Side-chain swaps in a minibinder against a Sphingomonas LprI-like protein

The target was a Sphingomonas protein containing a lysozyme inhibitor LprI-like N-terminal domain, and the sequence used may cover just one domain.

Target sequence: MVDKAREACIMFNGLMLAAMIFAGAPAMGQDAKQAFPPSYFVCVRQAKARFSKNEVRRDAAEENCAEDAFERRELILNATYESLRDSLPLERRTRLITLQRAWSNATEDKCWDQTARDRAEPYYVILYACKLIETDQRITWLRAQTHSGRSERRP

The 90-residue starting binder: MSEKLLELFEEAFELYKKAGETGDMESVEDDIKKVLKEIKEETGVDAINGISTSKDKNPIMLIFAIIKQAYKKPEKADKYLKYLYMVVNN

The site was mostly helical, with aromatic residues such as target F12, W112 and Y123 among many acidic ones. All structures and binding changes here came from computation on predicted interfaces, and nothing was measured. Each variant was built on the best design so far, called the working design, and compared with it. Swaps always refer to binder residues.

1. The first variant combined L62→F in helix 3 with K79→Q and Y80→P in helix 4. L62 had rested against target T115 and Y123, K79 had a salt bridge to target D109, and Y80 had hydrogen-bonded to target E108 while touching W112. The set was predicted to reduce affinity sharply and was dropped. No reliable bound arrangement emerged. A helix-disrupting proline was an obvious suspect, but it was not tested alone.

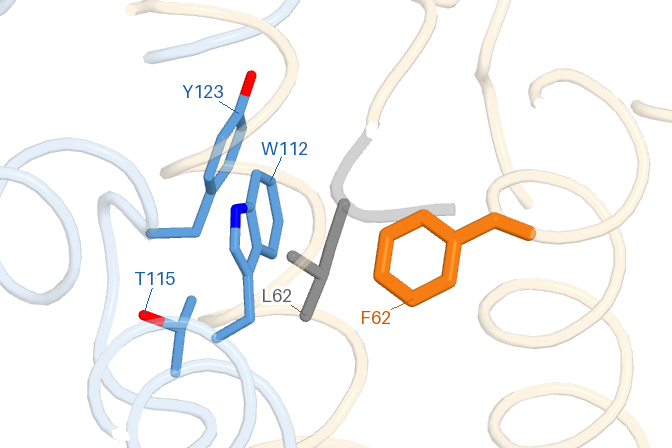
L62→F laid onto the earlier design's pose near target W112, T115 and Y123, with the old side chain gray, the new one orange and target residues blue. The close-ups each come from a single predicted structure, whose polar contacts are dashed; the text goes by what most predictions agree on, which may be fewer bonds.

2. Y83→M and M86→R both fell in helix 4. Y83 had hydrogen-bonded to the target D109 backbone and touched W112, D113 and A116, while M86 had lain against target A116 and R117. With these swaps, predicted affinity fell, and neither was kept. The binder shifted, M83 touched target E108 and W112, and R86 paired with target D113. That salt bridge apparently did not make up for the lost hydrogen bond and packing.

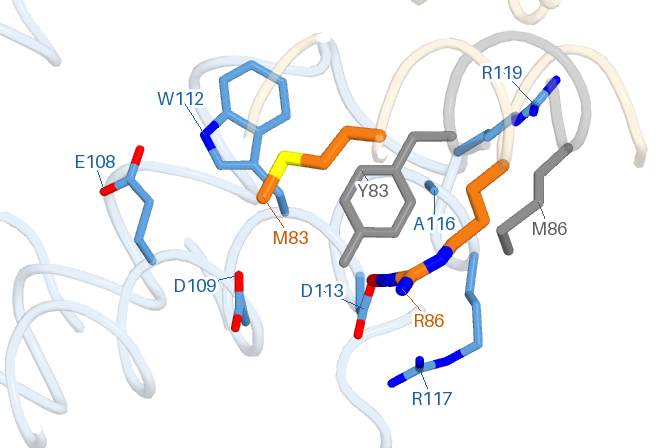
Y83→M and M86→R with target E108, D109, W112, D113, A116 and R117.

3. G23→T changed a loop residue with no stable target contact. In helix 3, M61→L changed one that grazed target Y123, and I66→A one that touched target W112. The prediction suggested little effect on affinity, so the working design stayed. In a shifted pose, L61 packed against Y123, A66 still reached W112, and binder L62 gained contacts with target W112 and A116. Repacking may have compensated for the smaller side chain at 66.

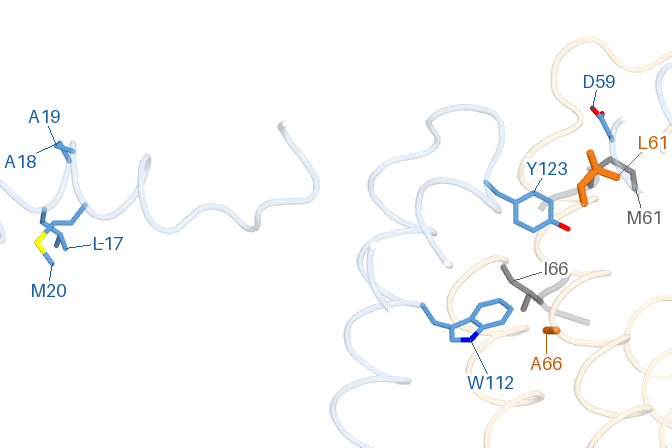
M61→L and I66→A with target D59, W112 and Y123.

4. Next came N58→K and M61→Y in helix 3, with Y83→N in helix 4. N58 had touched target E121, M61 had skimmed target Y123, and Y83 had spanned target D109, W112, D113 and A116. The modelled interaction was badly undermined, and the variant was discarded. The binder docked differently, with K58 against target A116 and neither Y61 nor N83 holding a contact. Losing the broad ring at 83 plausibly contributed, as in variant 2.

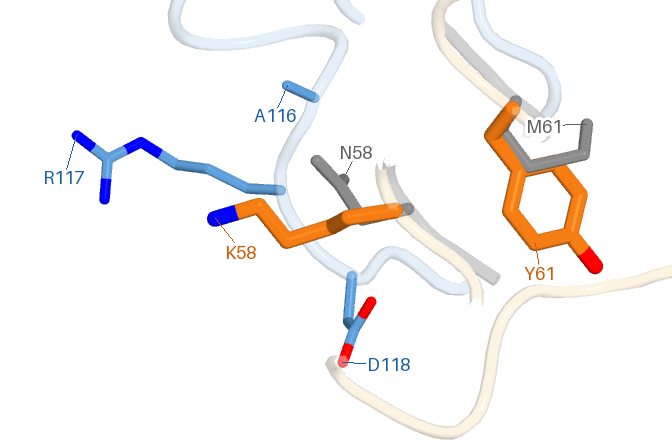
N58→K and M61→Y near target A116, R117 and D118, with the old binder laid onto the new pose.

5. K72→R altered a helix 3 salt bridge partner of target E67, and K76→I a loop residue hydrogen-bonded to target N105. Predicted affinity went up, and this became the working design. R72 kept the bridge, while I76 made no lasting contact. The pose shifted, and binder D56 no longer sat near the like charge of target E121. Relief of that repulsion may have helped, though neither swap could be credited separately.

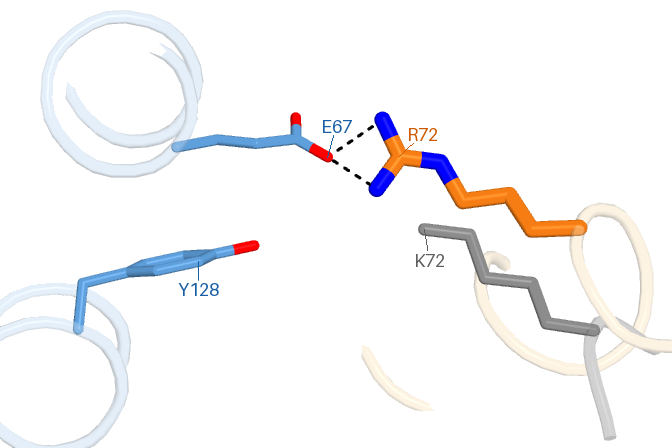
K72→R with target E67 and Y128.

6. A65→S was a single swap in helix 3, where the alanine had sat against target Y123. It was predicted to enhance affinity and was carried forward. S65 kept that contact and added a hydrogen bond to target E63, although binder V87 lost a backbone hydrogen bond to target R119. Serine probably suited the spot because it offered the carboxylate a donor while adding little bulk.

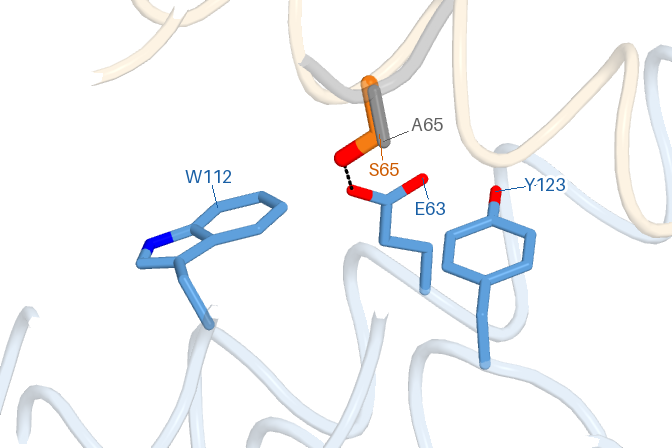
A65→S with target E63, W112 and Y123.

7. Y85→K replaced a helix 4 tyrosine that had no regular contact with the target. Computed affinity dropped steeply, so the tyrosine stayed. K85 made no contact either, and binder I51 lost its touch on target N54. The contacts did not explain so large a change, though the ring may have supported the binder's own fold.

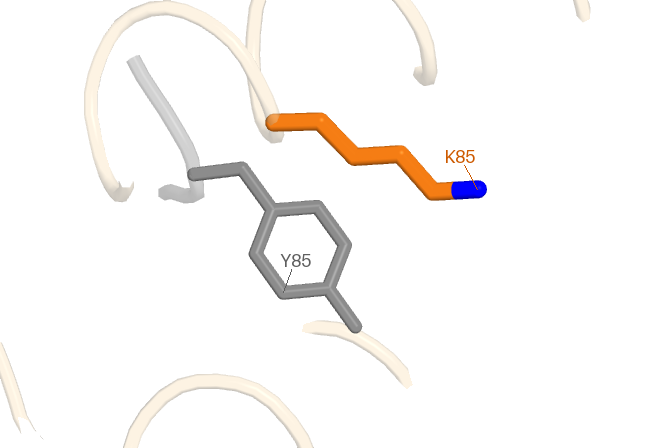
Y85→K, with no target residue close enough to be drawn.

8. S27→A in helix 2 and P59→A in helix 3 were combined with Y85→K. Of the three old residues, only P59 had a steady target contact, against R119. The prediction pointed to a large affinity loss, and the set was dropped. A59 only grazed R119, and in the shifted pose, binder loop residues N49 and G50 lost backbone hydrogen bonds to target V56 and R57. Since Y85→K had been costly alone, little could be inferred about the other two swaps.

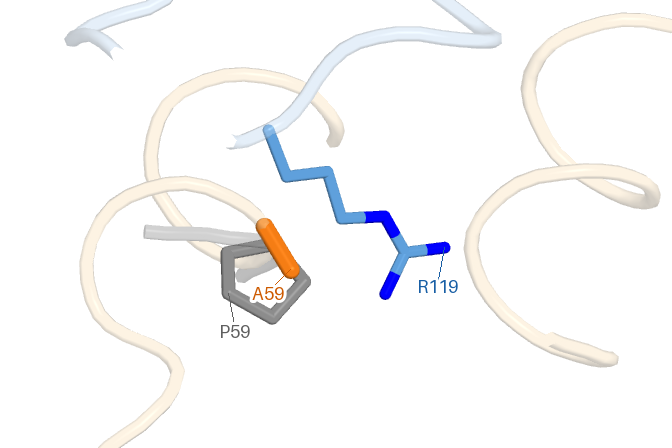
P59→A with target R119, the old binder laid onto the new pose.

9. This variant carried S52→E in the loop, plus S65→T and Q69→R in helix 3. S52 had brushed target E55 and V56, S65 had engaged target E63 and Y123, and Q69 had lain on target W112. The predicted interaction was greatly weakened, and nothing was kept. R69 stayed on W112 and added a hydrogen bond to target Y128, but T65 lacked the bond to E63, and E52 hardly reached V56. The binder shifted and lost loop backbone bonds to target V56 and R57. Those losses likely outweighed the gains.

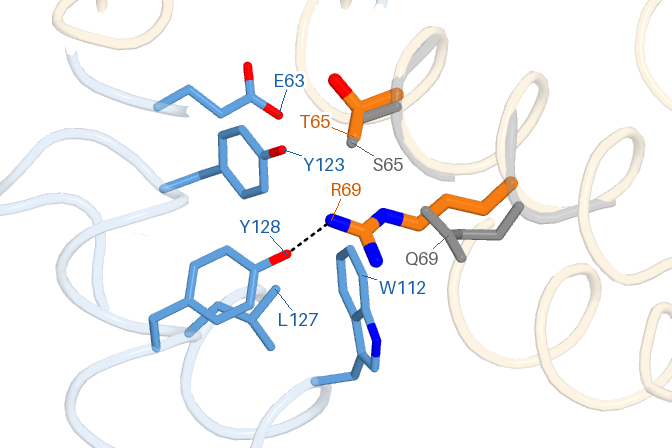
Q69→R and S65→T with target E63, W112, Y123 and Y128, the old binder laid onto the new pose.

10. D46→Y changed a loop residue that had only light contact with target V56. Predicted affinity came out far lower, and the swap was rejected. No dependable pose was found. The slight original contact did not account for this, but aspartate may have helped shape the loop leading into binder residues 48 to 50.

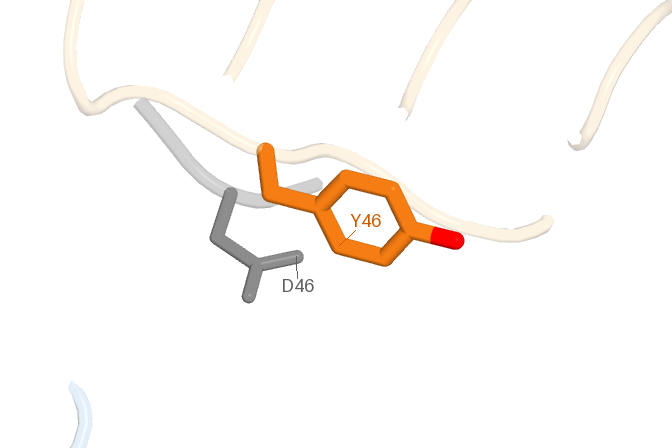
D46→Y laid onto the earlier design's pose, with no target residue close enough to be drawn.

11. Y16→W in helix 1 was paired with R72→K. Y16 had no steady target contact in this working design, and R72 bridged to target E67. The pair was predicted to reduce affinity heavily and was set aside. Neither new residue held a contact, and binder Y83 and M86 lost packing against target D113 and R117, respectively. Lysine had reached E67 in the starting design, so the bulkier tryptophan may have disturbed the fit.

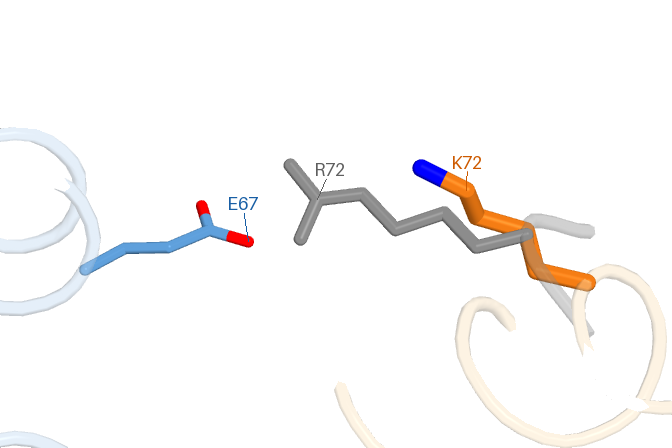
R72→K with target E67.

12. L62→I and R72→K in helix 3 came with E75→K in the following loop. L62 had touched target T115 and Y123, R72 had paired with target E67, and E75 had no stable partner. With these changes, predicted affinity rose, giving a new working design. I62 kept both contacts, K72 bridged to target E67 and E71, and K75 remained unpaired. The pose shifted, adding a backbone bond from binder G50 to target E55, while the binder's K73 and K79 lost salt bridges. The added bonds and a more positive charge facing an acidic site may have helped. Clearly, lysine at 72 could be tolerated.

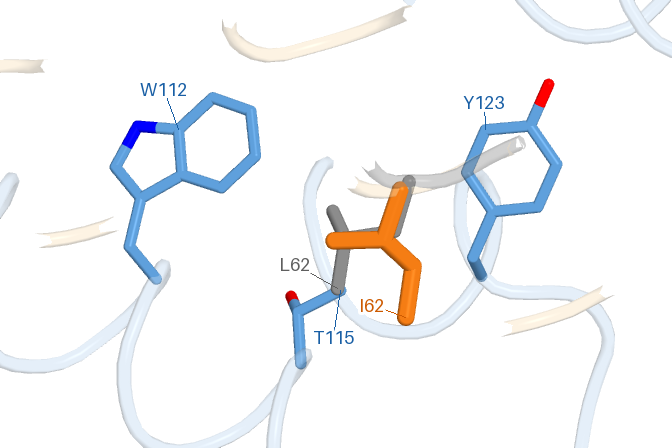
L62→I with target W112, T115 and Y123, the old binder laid onto the new pose.

13. The swaps were L36→Y in helix 2, S52→N in the loop and Y80→F in helix 4. L36 had no steady target contact, S52 lay against target E55, and Y80 engaged target E108 and W112. The prediction indicated a major affinity loss, and the working design stood. F80, lacking the hydroxyl that had bonded to E108, only skimmed both partners. N52 moved onto target D59, and the shifted loop lost backbone bonds to target E55, V56 and R57. Either loss could have mattered.

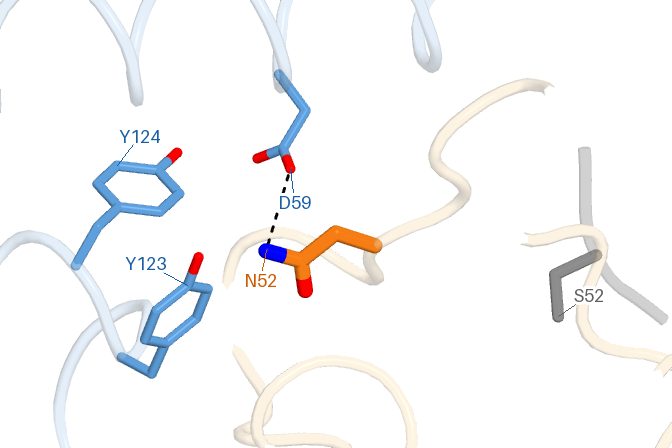
S52→N with target D59, Y123 and Y124, the old binder laid onto the new pose.

14. K68→E reversed a charge in helix 3. The lysine had bridged to target E63 and E67, hydrogen-bonded to N64, and packed against F12 and N13. The modelled interaction was severely undermined, so K68 stayed. E68 touched target F12 and M16 but sat close to the like charge of E63, and the shifted binder lost loop backbone bonds. Trading two salt bridges for repulsion was the likely cause.

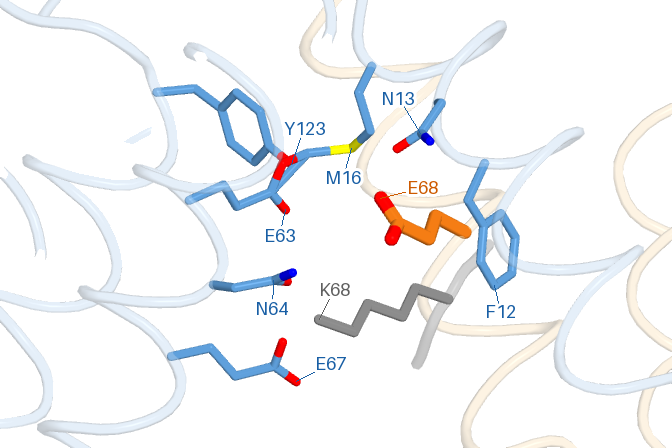
K68→E with target F12, N13, M16, E63, N64 and E67.

15. F64→V shrank a helix 3 residue that had no persistent target contact. Expected affinity was far down, and the swap was not kept. The complex had no trustworthy pose. Interface contacts offered no explanation, but the phenylalanine may have braced helix 3 within the binder.

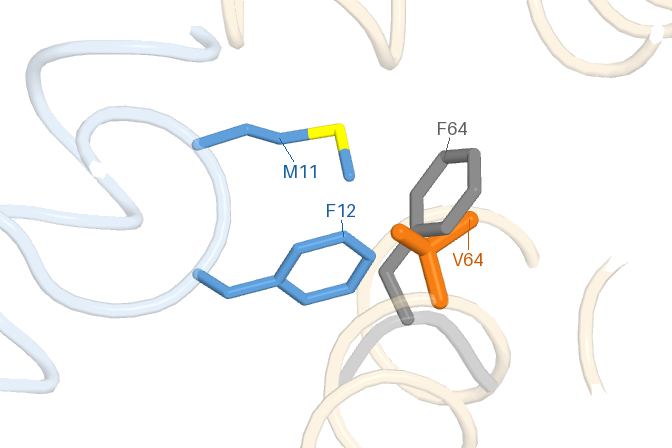
F64→V laid onto the earlier design's pose near target M11 and F12.

16. N58→K and Q69→S both sat in helix 3. N58 had grazed target R119 and Y123, and Q69 had rested on target W112. Together they were predicted to reduce affinity greatly and were dropped. K58 hydrogen-bonded to the target D118 backbone, S69 scarcely reached W112, and the shifted loop lost its backbone bonds to target E55, V56 and R57. Serine may have been too short, or lysine may have displaced the binder.

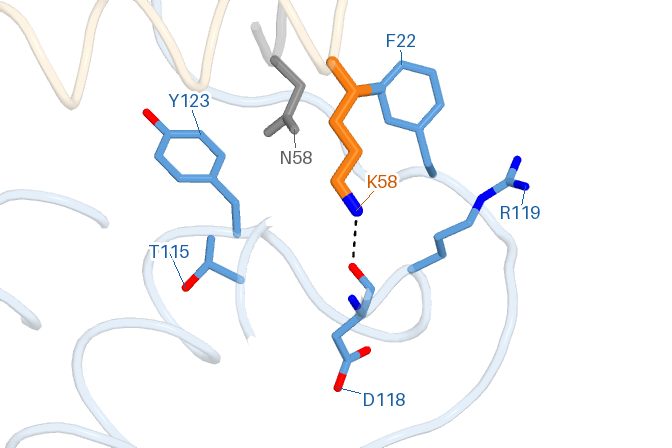
N58→K with target T115, D118, R119 and Y123.

17. M61→W, F64→I and I66→Y were all in helix 3. M61 had packed against target V56 and Y123, F64 had no steady partner, and I66 had touched target W112. Modelled affinity fell a long way, and the variant was discarded. No reliable pose emerged. Two large rings may have crowded the interface, though removing F64 had already been costly alone.

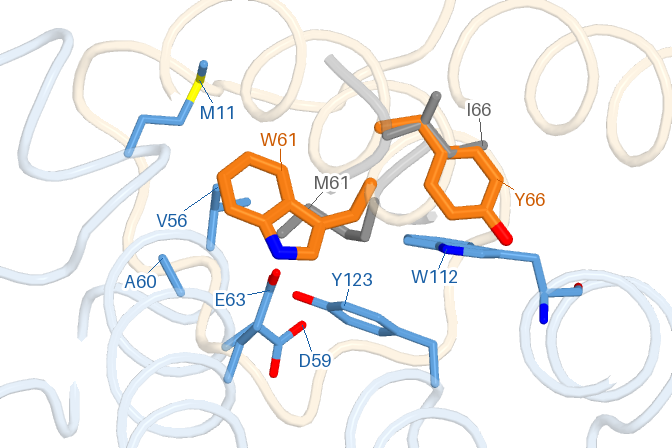
I66→Y and M61→W laid onto the earlier design's pose near target V56, D59, W112 and Y123.

18. I48→R in the loop joined I66→Y in helix 3 and K79→R in helix 4. I48 had a backbone hydrogen bond to target R57, I66 touched target W112, and K79 hydrogen-bonded to target N105 while lying against E108. The prediction signalled a large affinity loss, and none was kept. Again there was no credible pose. Tyrosine at 66 may have been too bulky beside W112, but it was never tested alone.

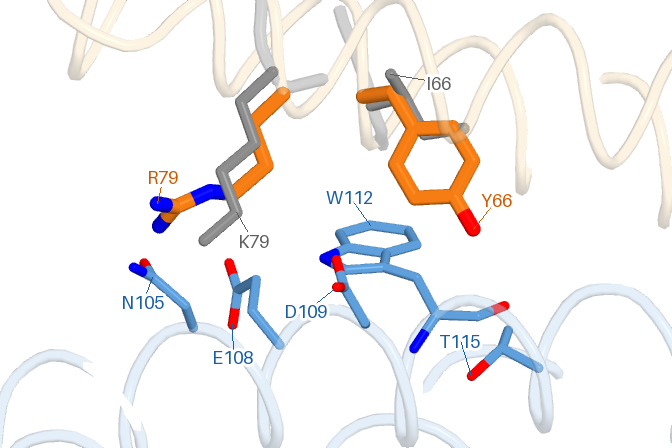
K79→R and I66→Y laid onto the earlier design's pose near target N105, E108, D109 and W112.

The best design overall was variant 12, predicted to bind far better than the start and with a confidently modelled interface. It carried L62→I, A65→S, E75→K and K76→I, while position 72 had returned to lysine.

Final sequence: MSEKLLELFEEAFELYKKAGETGDMESVEDDIKKVLKEIKEETGVDAINGISTSKDKNPIMIIFSIIKQAYKKPKIADKYLKYLYMVVNN

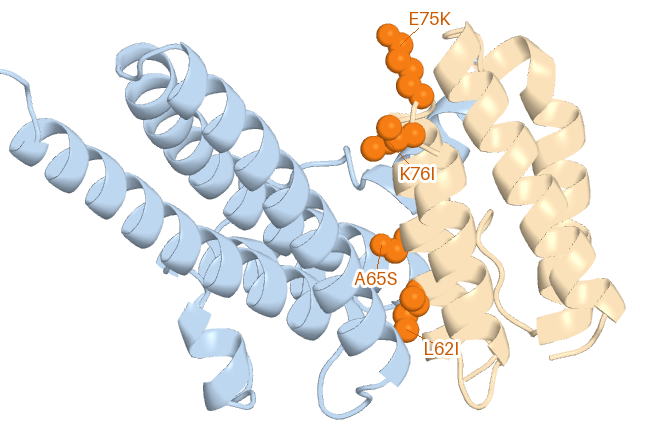
The whole final complex, with the target pale blue, the binder pale orange and side chains that differ from the start as orange spheres.

For this target, the predictions favored a helix 3 that matched both the acidic and aromatic parts of the site. That meant lysine at binder 68 for target E63 and E67, a positive side chain at 72 for E67, and a small hydrogen-bond donor, serine, at 65 for E63. Aliphatic side chains at binder 61, 62 and 66 covered target Y123, T115 and W112, helped by Q69. In helix 4, the favored designs kept tyrosines at 80 and 83, whose rings met target W112 while the residues hydrogen-bonded to target E108 and D109. They also kept the backbone of binder 48 to 50 bonded to target E55 through R57, a pairing that several poorly rated variants lost.

The predictions argued against an acid at binder 68 and against D46→Y, F64→V and Y85→K, even though those three positions had little or no target contact. On weaker evidence from combined swaps, they also disfavored large rings at binder 61, 62 or 66, lysine at 58, and removing either tyrosine at 80 or 83.